# Single-residue swaps in a minibinder against a Vibrio DUF1794 domain-containing protein

Target sequence, possibly one domain of the full protein: MQKRYVITSITLFVSACLFFWAGYELHNKLNSPLRSIAGVWTGHSKLETNTGPINYDVNALIQNESMTLSLVAQAQDNAKFAFRLDLKYEEHTGSEYLFTVRDRTTTWLEQIRSQEKLDIPVIGHFLAATLVKKNDNQFFFAFDLGTEYVFGTLFEKGI

Starting binder, 90 residues: SLVERFEKTIKEYARRNGFPDAGSILFSVKNRAAGKFKSKSFHTKLIENLKQLKEKLENAEYETEEDKELGEELVELTQEIIEEFEASSN

The site on the target consists of strand segments spanning E90–L98, G124–A128 and D144, bordered by loops that carry K117, D119, V122 and T147. It mixes acidic side chains with the nonpolar surfaces of L98 and F126. The binder meets it with helices 1 to 3 and the loop between helices 2 and 3. All structures and outcomes here are computed, and none has been checked by experiment.

Each variant carries one swap and is compared with the parent sequence, meaning the best design at that point.

## D21E

Predicted affinity goes up with D21E. In helix 2 of the binder, D21 rests against target V122 and H125, whereas E21 keeps only H125. Nearby, binder S24 gives up its hydrogen bond to the target F126 backbone to bond with and lie against H125. Glutamate retains the charge and adds reach, so the gain may reflect a better fit around this histidine. D21E is carried forward.

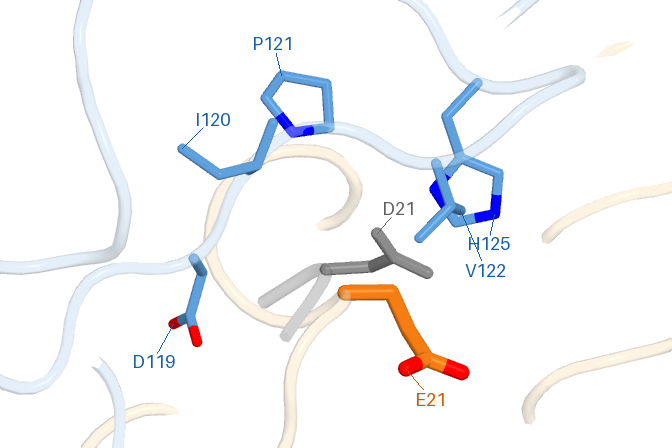
D21E near target V122 and H125, with the old side chain in gray, the new one in orange and target residues in blue. Each close-up shows one of several predicted models, with close polar atoms joined by dashes; the text goes by what most predictions agree on, which may be fewer bonds.

## L46P

The binder bearing L46P is predicted to hold the target far less well than the parent sequence. Binder L46, in helix 3, only grazes target F126, yet the proline variant has no reliable bound pose. Proline lacks the backbone amide hydrogen that a helix uses, and probably distorts the segment presenting binder F42, K45 and N49. L46 stays.

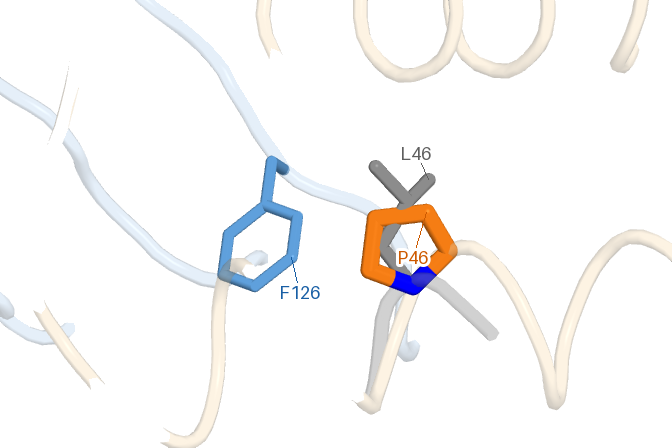
L46P beside target F126.

## L46F

In modelled binding, L46F leaves the binder inferior to the parent sequence. Like leucine, phenylalanine makes only marginal contact with target F126, while binder F27 gains packing against target A128. These contacts do not explain the decline, although the ring may fit the binder's own interior less well. The swap is dropped.

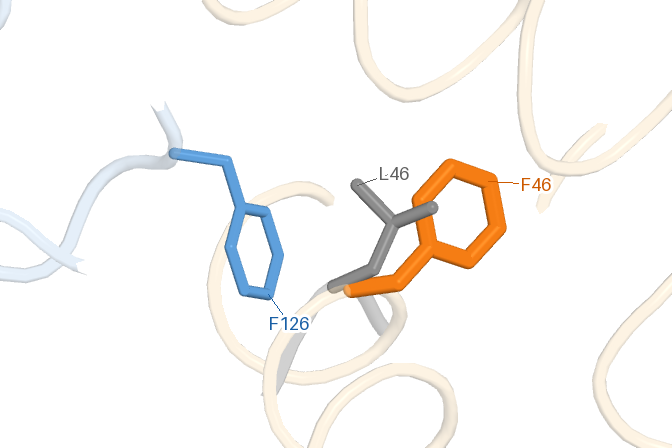
L46F beside target F126.

## F42W

Computed affinity falls sharply with F42W. Binder F42, in helix 3, lies against target L98 and F126, and with tryptophan there the binder cannot be placed with confidence. Both residues are aromatic, which suggests that the larger indole is the wrong size or shape for this nonpolar patch. F42 is retained.

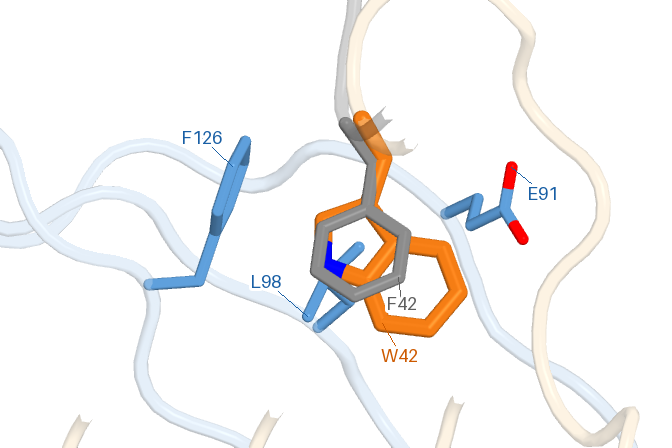
F42W with target E91, L98 and F126.

## N31F

The N31F variant is expected to bind about as well as the parent sequence. In helix 2, binder N31 scarcely reaches target A128, whereas F31 packs against it. Binder F27 shifts from target D144 to F126 and L127, and binder S24 leaves target H125 for the F126 backbone. The added nonpolar contact seems to be offset by these rearrangements, and the swap is not adopted.

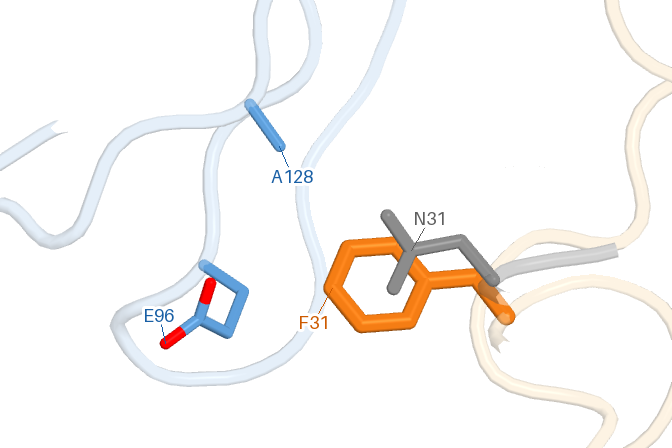
N31F with target E96 and A128.

## G71A

G71A makes the binder inferior to the parent sequence in predicted binding. Position 71 lies in binder helix 4, where neither glycine nor alanine has a lasting contact with the target, so the interface offers no explanation. Alanine usually favors helices, but its methyl group could crowd the fold here. G71 stays.

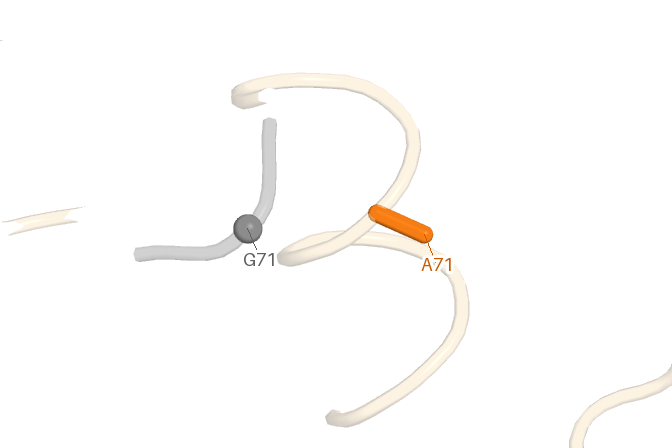
G71A, with no target residue close enough to be drawn.

## S39Y

Predicted affinity drops steeply with S39Y. Binder S39, in the loop before helix 3, hydrogen-bonds to target E91 through both its backbone and its side chain. The tyrosine variant yields no dependable complex. Tyrosine also has a hydroxyl, but carries it at the end of a bulky ring that probably prevents such a close approach. The swap is discarded.

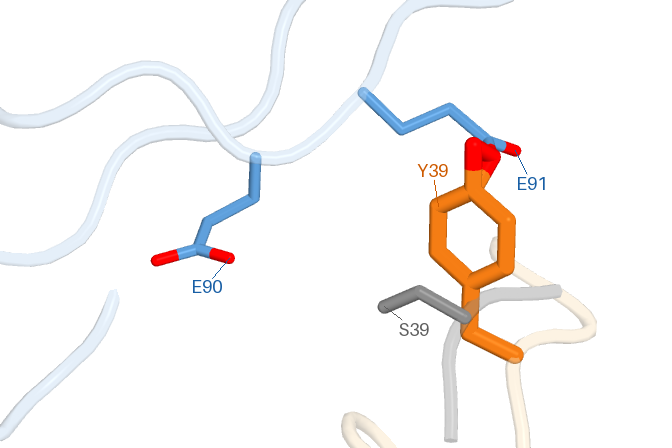
S39Y with target E90 and E91.

## S39N

The binder bearing S39N is modelled to bind less well than the parent sequence. N39 keeps the backbone hydrogen bond to target E91, but its side chain merely rests against the glutamate. Together with S39Y, this suggests that a short hydroxyl donor suits the carboxylate and that larger residues fit progressively worse. S39 is retained.

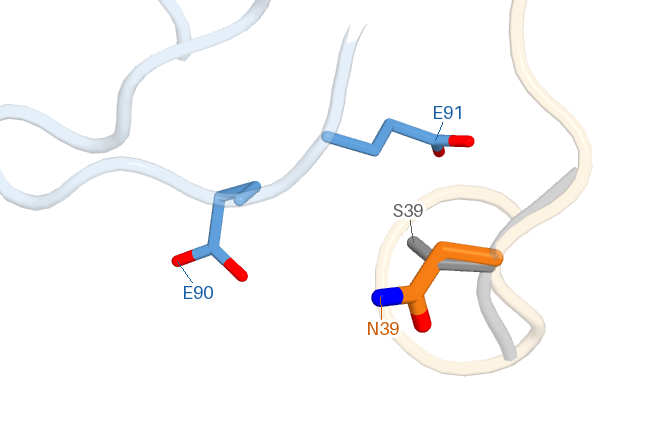
S39N with target E90 and E91.

## S24M

In computed binding, S24M puts the binder behind the parent sequence. Binder S24, in helix 2, touches and hydrogen-bonds to target H125. Methionine spreads across target P121, V122, H125, F126 and L127 but forfeits that bond. Binder N49 also trades its hydrogen bond to the target G124 backbone for packing on H125. The broader contact apparently fails to repay the lost polar interactions, and S24 stays.

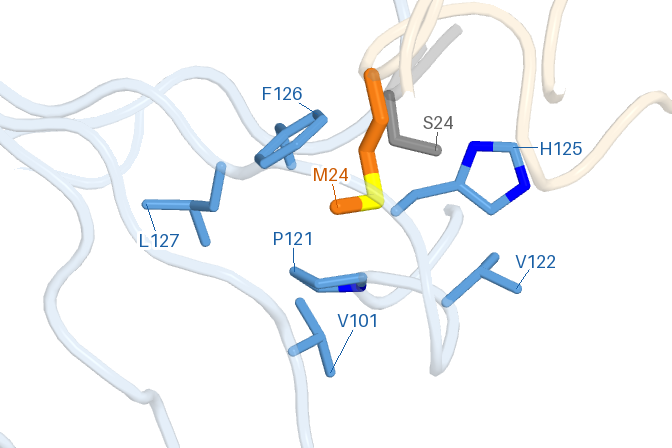
S24M among target P121, V122, H125, F126 and L127.

## F27T

Predicted affinity rises with F27T. In the parent sequence, binder F27 in helix 2 presses against target D144, while T27 only brushes D144 and A128. A small hydroxyl-bearing residue is plausibly a better neighbor for a carboxylate than a nonpolar ring that screens it from water. F27T joins D21E in the parent sequence.

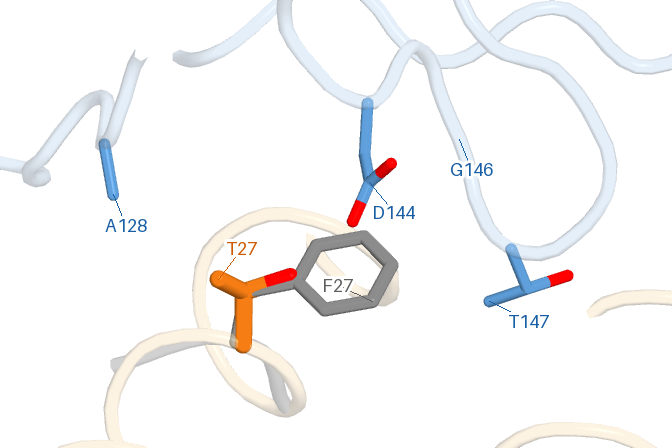
F27T with target A128, D144, G146 and T147.

## F37D

The F37D variant is expected to bind far more weakly than the parent sequence. Binder F37 extends from the loop between helices 2 and 3 to contact target E91, E96, Y97 and L98. With aspartate, no convincing bound arrangement emerges. The swap removes the ring and brings negative charge toward the glutamates, and either change could contribute. It is not kept.

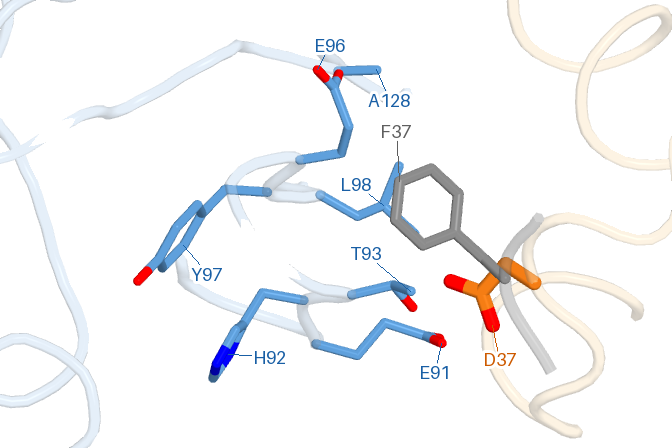
F37D laid onto the earlier design's pose, with target E91, E96, Y97 and L98.

## R15K

R15K leaves the binder on par with the parent sequence in predicted binding. Binder R15, in helix 1, is only in light contact with target K117 in the parent sequence, whereas K15 forms a backbone hydrogen bond to it. The charge is conserved and a backbone bond needs no particular side chain, which may explain the similar result. R15 stays.

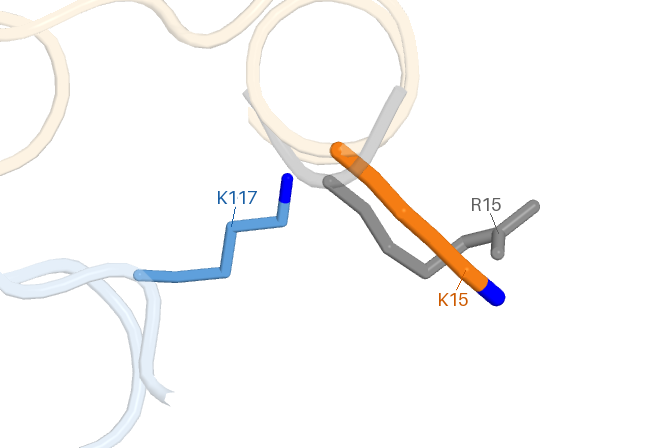
R15K beside target K117.

## R16Q

Computed affinity is essentially flat with R16Q. Neither residue at this helix 1 position engages the target consistently, so its charge seems to matter little. Binder K36 loses its packing against target E96 at no evident cost. The parent sequence is unchanged.

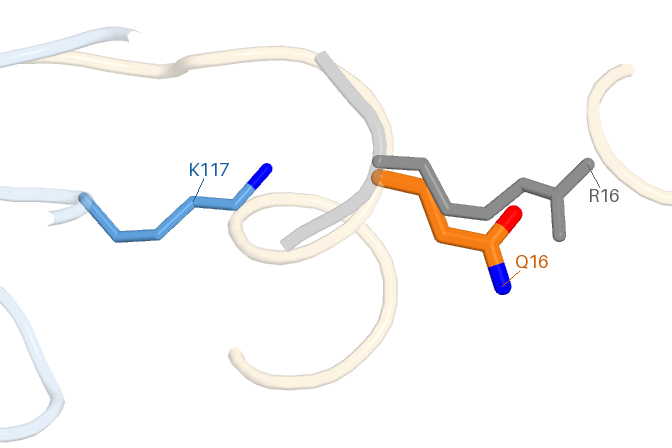
R16Q near target K117.

## F19L

The binder bearing F19L is predicted to hold the target better than the parent sequence. At this binder loop position, both residues just skim target D119. Binder S24 moves its hydrogen bond from target H125 to the F126 backbone, while binder K36 loses its backbone bond to target T93 and its packing on E96. The smaller residue may let helix 2 settle differently, but the contacts give no clear cause. F19L is carried forward.

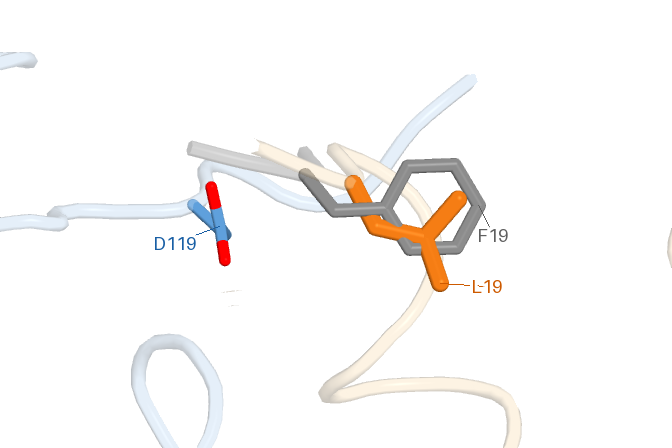
F19L beside target D119.

## F37L

In modelled binding, F37L makes the binder far inferior to the parent sequence. Whereas the ring of binder F37 lies across target E91, E96, Y97 and L98, the leucine variant has no trustworthy pose. Leucine is nonpolar and uncharged, so repulsion cannot account for both swaps at this loop position. Loss of the broad, flat ring is the likelier shared cause. F37 is retained.

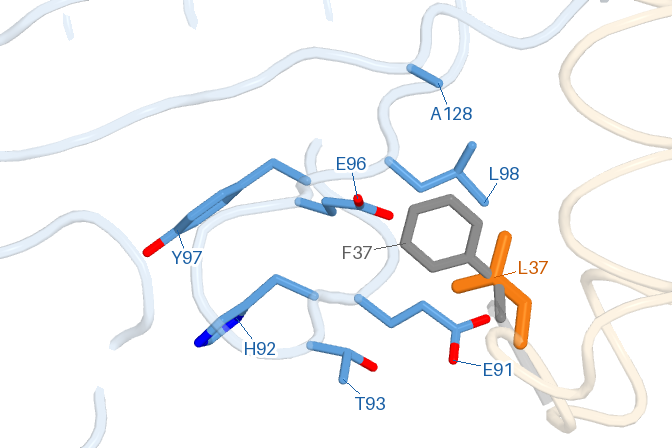
F37L laid onto the earlier design's pose, with target E91, E96, Y97 and L98.

## The resulting design

The best design combines D21E, F27T and F19L. Its predicted binding is far better than that of the starting binder, and its interface is modelled with confidence.

Final binder sequence: SLVERFEKTIKEYARRNGLPEAGSILTSVKNRAAGKFKSKSFHTKLIENLKQLKEKLENAEYETEEDKELGEELVELTQEIIEEFEASSN

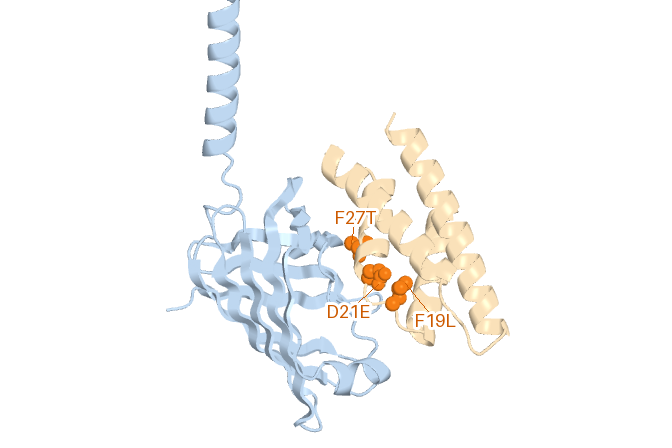
The final complex, with the target in pale blue, the binder in pale orange and side chains that differ from the start as orange spheres.

## What this target wants from a binder

The predictions favor phenylalanine at binder positions 37 and 42, the first against target E91 and E96–L98 and the second against target L98 and F126. They also favor small hydrogen-bonding residues: serine at 39 for target E91, serine at 24 for target H125 or the F126 backbone, and threonine at 27, which bonds to target D144 in the final model. Glutamate is preferred to aspartate at 21, beside target H125. Binder I25 and N49 also contact that histidine, although neither is varied here.

The predictions disfavor removing the ring at 37, enlarging the side chain at 24, 39 or 42, and placing proline at 46 in helix 3. Positions with little or no target contact also matter, with leucine favored at 19 and 46 and glycine at 71. Overall, the models reward side chains that match the local shape and polarity more than those that simply add contact.